# Side-chain replacements in a minibinder against a Marinomonas ABC transporter substrate-binding protein

Target sequence: MSVRHCIAGALALLGFTLAQAHPHIWVDSDYSLKIDSPSVDAVSAHWEFDLFTSASLIAEFDVDGDGTLDGQEKFNTAEALKNLEKSSYFIRVKVDGEDVTPASYTVTDVEVNNQLLQMELGVSLPNKVNLQSHTLSLAFGDESNYFAMVVPESGLLNLSGRLAETCTPTVRDAEAYQIEAWVDLRCDP

Starting minibinder: MRKFSKEEILELYREFAKEYRKNDPDYAEYYEAVKDKLIEVFGYSEEQAEEIVSAANYLLRLILY

Folding the sequences together gives this model.
Amino acid sequence: MSVRHCIAGALALLGFTLAQAHPHIWVDSDYSLKIDSPSVDAVSAHWEFDLFTSASLIAEFDVDGDGTLDGQEKFNTAEALKNLEKSSYFIRVKVDGEDVTPASYTVTDVEVNNQLLQMELGVSLPNKVNLQSHTLSLAFGDESNYFAMVVPESGLLNLSGRLAETCTPTVRDAEAYQIEAWVDLRCDP
Amino acid sequence: MRKFSKEEILELYREFAKEYRKNDPDYAEYYEAVKDKLIEVFGYSEEQAEEIVSAANYLLRLILY
């Protein structure tokens, strides 16, 4: 009540600056891709929520209050996180520089690790991408900047599988301030 | 101000969630209690505490509705 009396003189500007684009939720995020064929049709994304966000999610879904998520609690958390599909999980995909809308998203795992909530997400592409002839590009970004999608300096895209050694991920700085980096992936013929 | 480990903060959320979950279906009393503890015990300003609980509420509304 008393705090409201102090903002009368600049209501529109001060009130709206509190609603402006500064992050409120931080997510450490990265991608993984297993390459056993030159063509891929899916990637995995990994999220680790910040401390306060993790605590509130654990408090919501940890029914027996033991500080972990088990069986049904993990399932219920995964079901709720499907609602982030309306934001595309802040995932950006390009092939040869052209935007690609993923065909589907699947929450494949939810865990608590070091008391932080982590999510694994399967991202299906609408078409197979031959990495020997096309460049796949991946990034994270929330245009509203409510989520800060924080990416690692190395390891934004983690490769595995039989052909991984023939493929070179290249990280580049993004031009948009909501996106920390893009990773471009191409494999040798 | 006292610095708190992430373990101490998570334990605070677990204790409050355990206490209020059964009797507060919209979590209004829970969030006020968390905010009060962030101020009184952990030394956050009212504005910082409000930002923290508002972000948690925003995310829960986003994933539950």

Nothing here has been tested at the bench: all structures and effects on binding are computed.

## L10R

L10R, in the binder's first helix, is predicted to weaken binding relative to the parent, the best design so far. Leucine rests against target A55 and Q115, whereas the arginine mutant cannot be placed reliably. A long, charged side chain may suit this partly nonpolar spot poorly. The parent stays.

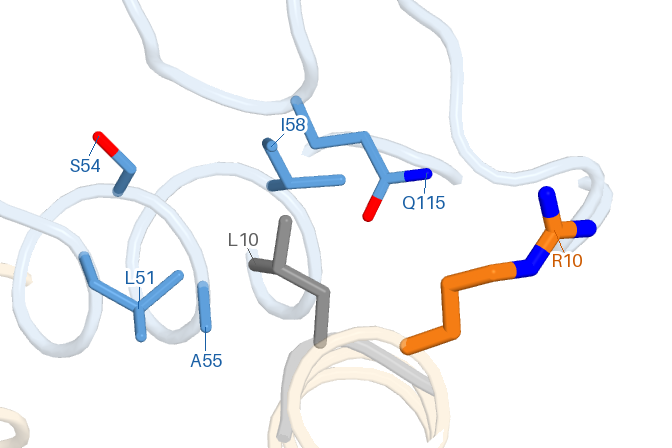
L10R overlaid on the parent's pose near target A55 and Q115, with the old side chain gray, the new one orange and target residues blue. Throughout, dashed lines are the polar contacts of just the one model drawn; the discussion ignores those that don't recur across predictions.

## Y13F

With Y13F, also in helix 1, the modelled interface improves. Both rings lie against target A55 and S56, and binder R21 gains a hydrogen bond to the target's E60 backbone. The tyrosine hydroxyl has no evident partner on the target, so removing it may spare the cost of burying a polar group. This mutant becomes the parent.

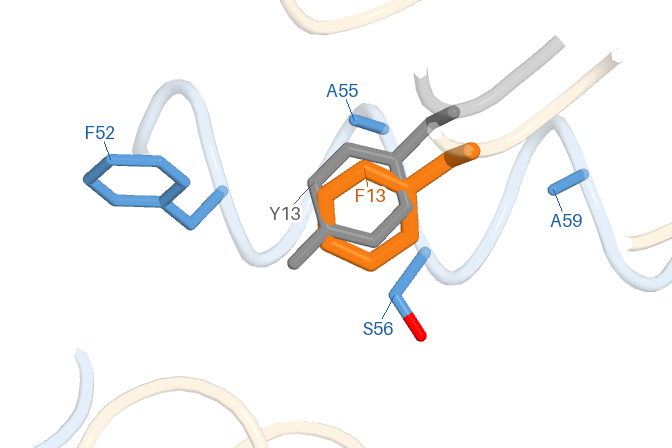
Y13F beside target F52, A55 and S56.

## A56K

A56K, in helix 3, is predicted to destabilize the complex severely. Alanine only grazes target S56, and the lysine mutant has no dependable pose. The much longer side chain may not fit these surroundings, and it is not kept.

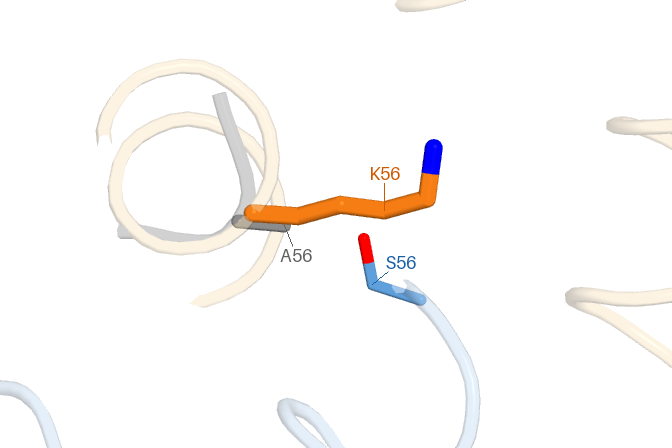
A56K superimposed on the parent's pose, next to target S56.

## R21H

R21H, in helix 1, is computed to be roughly neutral. Arginine hydrogen-bonds to the backbone of target A59 and E60, while the shorter histidine just brushes E60. A new salt bridge from binder R14 to target D62, and contact between binder I63 and target L81, may compensate. The parent keeps R21.

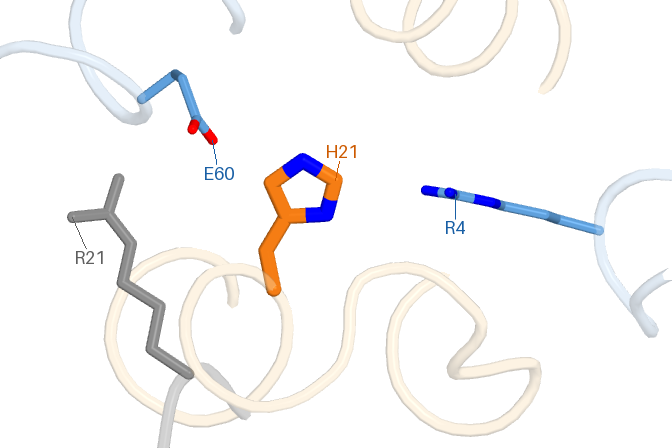
R21H near target E60, with the parent laid onto the mutant's pose.

## F13L/Y58W/L60G

F13L/Y58W/L60G, spanning helices 1 and 3, is expected to hurt badly. In the parent, F13 meets target A55 and S56, Y58 meets Y146, and L60 meets E60. The mutant yields no trustworthy pose and is dropped. Glycine removes a side chain and tends to loosen helices, but no single replacement can be blamed.

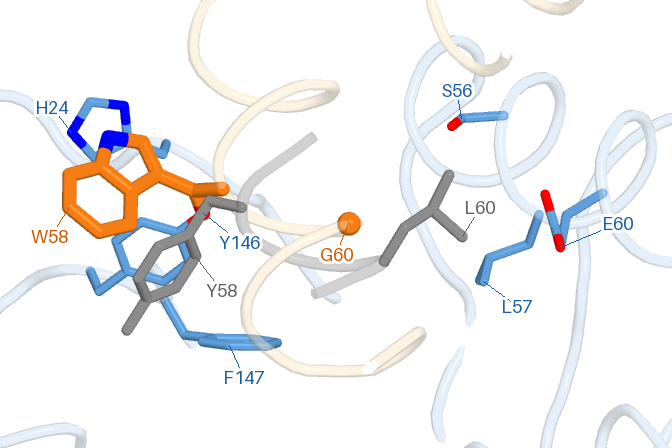
Y58W and L60G with target S56, E60 and Y146.

## I63V

I63V, near the end of helix 3, is predicted to strengthen binding greatly. Valine gives up isoleucine's contact with target F61 but keeps A80, L84 and the backbone hydrogen bond to N83. Elsewhere, binder L59 reaches target F49, binder K6 leans on N114, and binder Y31 hydrogen-bonds to S56. One less carbon may let the helix settle more closely. V63 is carried forward.

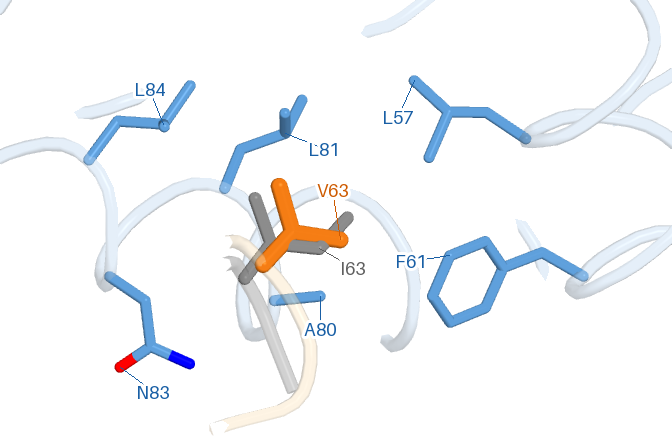
I63V among target F61, A80, N83 and L84.

## I52M

The modelled interface deteriorates sharply with I52M in helix 3. Both side chains touch target F52, which binder F13 and L38 now also reach, but the Y31 bond to target S56 and the L10 contact with target G67 disappear. Flexible methionine may brace this area less well than branched isoleucine, which stays.

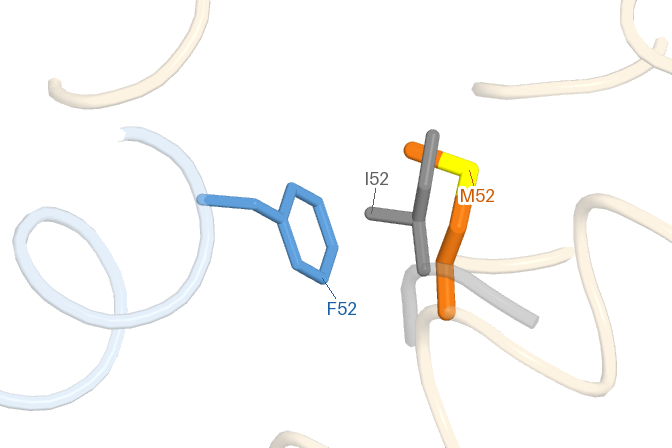
I52M against target F52.

## I9W

I9W, in helix 1, is computed to be highly unfavorable. Tryptophan touches the same target residues as isoleucine, L51 and F52, yet binder K6, L10 and F13 lose contact with target N114, G67 and S56, respectively. The bulky ring probably displaces the helix. The parent is retained.

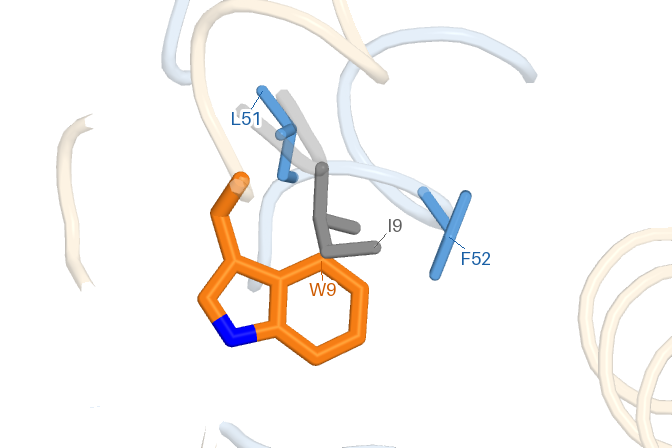
I9W by target L51 and F52, with the parent fitted onto the mutant's pose.

## Y31Q

Y31Q, in helix 2, is predicted to weaken binding markedly. Tyrosine hydrogen-bonds to target S56, while glutamine finds no lasting partner on the target, and binder Y65 loses a backbone bond to target K86. Glutamine may lack the reach, or the ring may support the binder's own fold. Y31 remains.

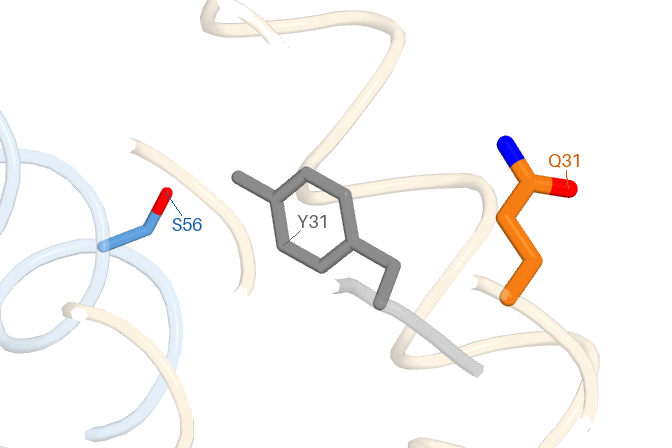
Y31Q near target S56.

## L38F/Y58W/L60E

L38F/Y58W/L60E, across helices 2 and 3, is predicted to be strongly destabilizing to the complex. The parent's L38 skims target F52, while Y58 and L60 lie against target Y146 and E60. The mutant has no credible pose and is set aside. A glutamate beside target E60 could be repelled, though either enlarged side chain might also interfere.

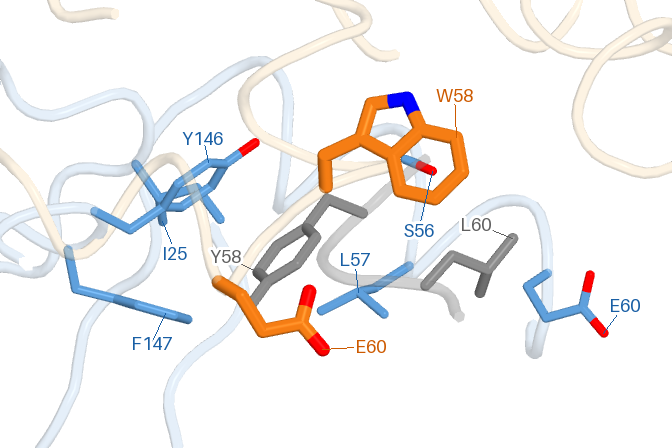
Y58W and L60E overlaid on the parent's pose near target E60 and Y146.

## A17R

A17R, in helix 1, is expected to help. Alanine hardly reaches target A59, but arginine lies along A59 and E60 and forms a salt bridge with the latter. Binder F13 also gains contact with target F52, and binder V63 with L57. Pairing a positive charge with this acidic site is the likely benefit, and the mutant becomes the parent.

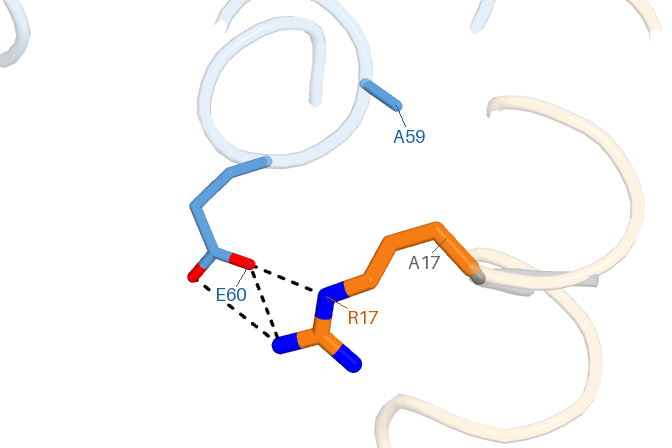
R17 replacing alanine beside target A59 and E60.

## L60A

L60A, in helix 3, is computed to be very unfavorable. Leucine presses against target E60, whereas alanine makes no sustained contact, and the new F13 and V63 contacts vanish too. Leucine's bulk seems to matter even beside an acidic residue, whose carbon stem offers a nonpolar surface. L60 is kept.

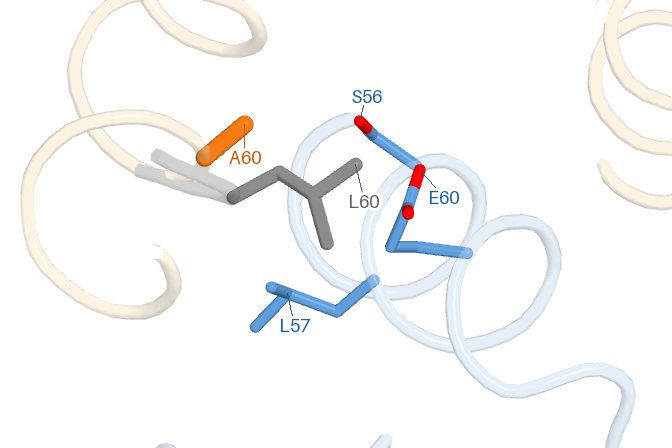
L60A with target S56, L57 and E60.

## Y44F/A56K/L59I

Y44F/A56K/L59I, altering a loop and helix 3, is predicted to stabilize the complex. F44 preserves tyrosine's contact with target F52. Where alanine only skims target F52, T53 and S56, K56 lies firmly against them and hydrogen-bonds to T53. I59 trades target L57 for I25 while keeping F49, T53 and F147. Binder F4 now meets target F52, and binder K6 and E7 hydrogen-bond to N114 and Q115, although Y31 loses its bond to S56.

All three replacements are carried forward, and none can be credited alone. A56K by itself was predicted to hurt an earlier parent, so its effect apparently depends on the surrounding residues.

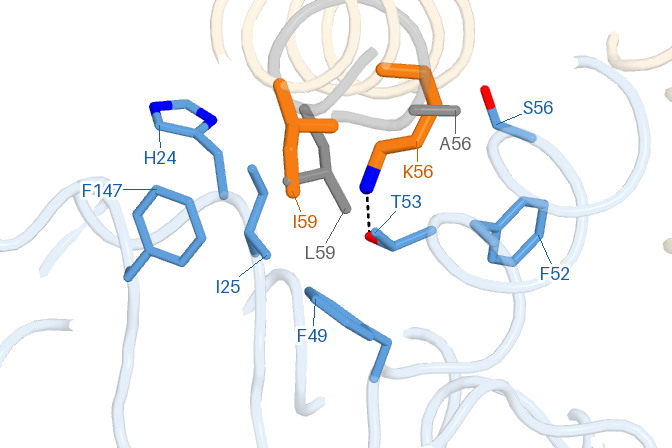
L59I and A56K among target I25, F49, F52, T53 and F147.

## F4H/E51R/Y58R

With F4H/E51R/Y58R, the modelled interface deteriorates drastically. In the parent, F4 in the N-terminal loop touches target F52, while in helix 3, E51 grazes target F16 and Y58 rests on Y146. The mutant cannot be positioned with confidence and is discarded. Making two aromatic contacts more polar may be costly, but the charge reversal could also contribute.

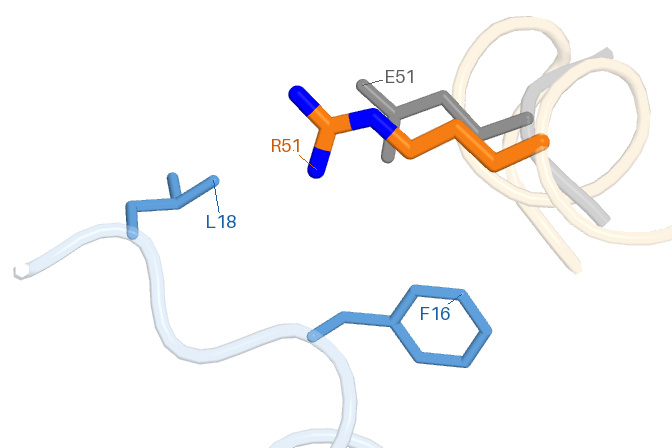
E51R superimposed on the parent's pose near target F16 and L18.

## F13I

F13I, in helix 1, is predicted to weaken binding substantially. Phenylalanine spans target F52, A55 and S56, and the isoleucine mutant has no reliable pose. Since tyrosine also sits here and the mutant containing L13 likewise could not be placed, the site seems to prefer a flat ring. F13 stays.

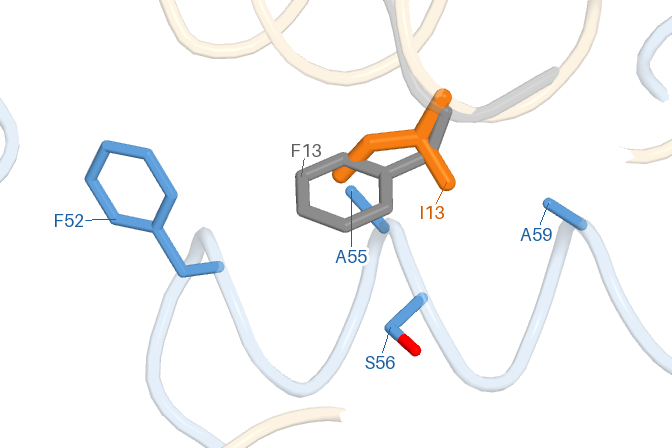
F13I laid onto the parent's pose beside target F52, A55 and S56.

## A55N

A55N, in the binder's third helix, is expected to hurt considerably. Alanine nestles against target H24 and Y146. Asparagine hydrogen-bonds to the H24 backbone and to Y146, but binder I9, F13 and R21 lose their hold on target L51, F52 and A59, respectively. Fitting the larger polar group may shift the binder at a cost the new bonds cannot repay. Alanine is retained.

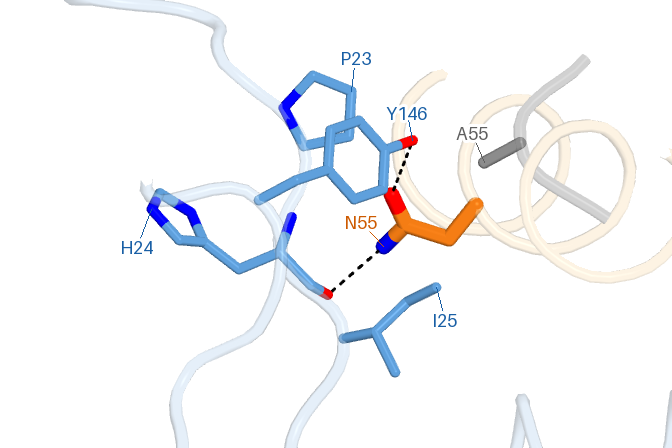
A55N next to target H24 and Y146.

## R21W

R21W, in helix 1, is predicted to destabilize the complex greatly. Arginine bonds to the target backbone at A59 and E60 and touches V63, while tryptophan makes no steady contact. Binder K6, L10 and R14 also lose interactions. Histidine was tolerated in an earlier parent, so tryptophan's bulk may matter more than the lost hydrogen bonds. The parent stands.

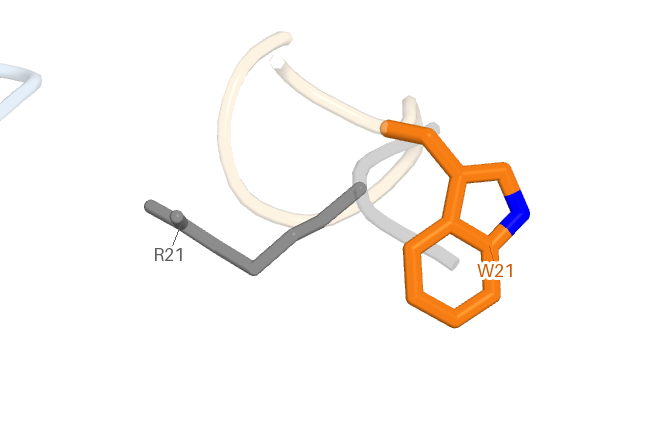
R21W with the parent laid onto the mutant's pose and no target residue close enough to draw.

## F4S

F4S, in the N-terminal loop, is computed to be strongly unfavorable. Phenylalanine covers part of target F52, which small, polar serine no longer holds, and binder R14 and R21 lose bonds to the target backbone. The ring probably helps anchor this end of the binder, and it is kept.

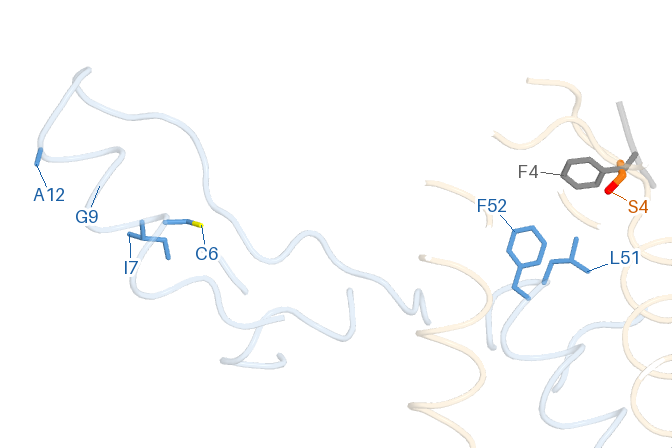
F4S near target L51 and F52.

## What this target wants from a binder

The best design carries Y13F/A17R/Y44F/A56K/L59I/I63V. It has a confidently modelled interface and is predicted to bind much more strongly than the starting design.

Final sequence: MRKFSKEEILELFREFRKEYRKNDPDYAEYYEAVKDKLIEVFGFSEEQAEEIVSAKNYILRLVLY

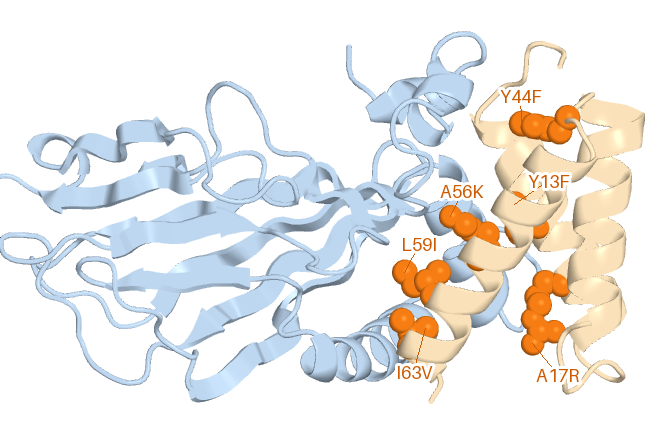
The final complex, with the target pale blue, the binder pale orange and replaced side chains as orange spheres.

The predictions favor a close-fitting nonpolar collar around target F52, formed by binder F4, I9, F13, F44 and I52. Rings suit positions 4 and 13, and isoleucine suits 9 and 52. L10 extends this surface toward target A55 and Q115.

Along helix 3, they favor a small A55 against target H24 and Y146, a full-sized L60 against E60, and a compact V63 by A80 and L84. Binder Y58, I59, L62 and L64 cover target Y146, F147 and F61, though none was varied alone. Around the edge, R17 pairs with target E60, R21 bonds to the neighboring backbone, and tyrosine is preferred to glutamine at 31. K56 reaches target T53 but is supported only alongside the other replacements.

The predictions argue against tryptophan at 9 or 21, methionine at 52, arginine at 10, and shrinking the side chains at 4, 13 or 60. As A55N shows, even new hydrogen bonds are not expected to help when the surrounding fit suffers.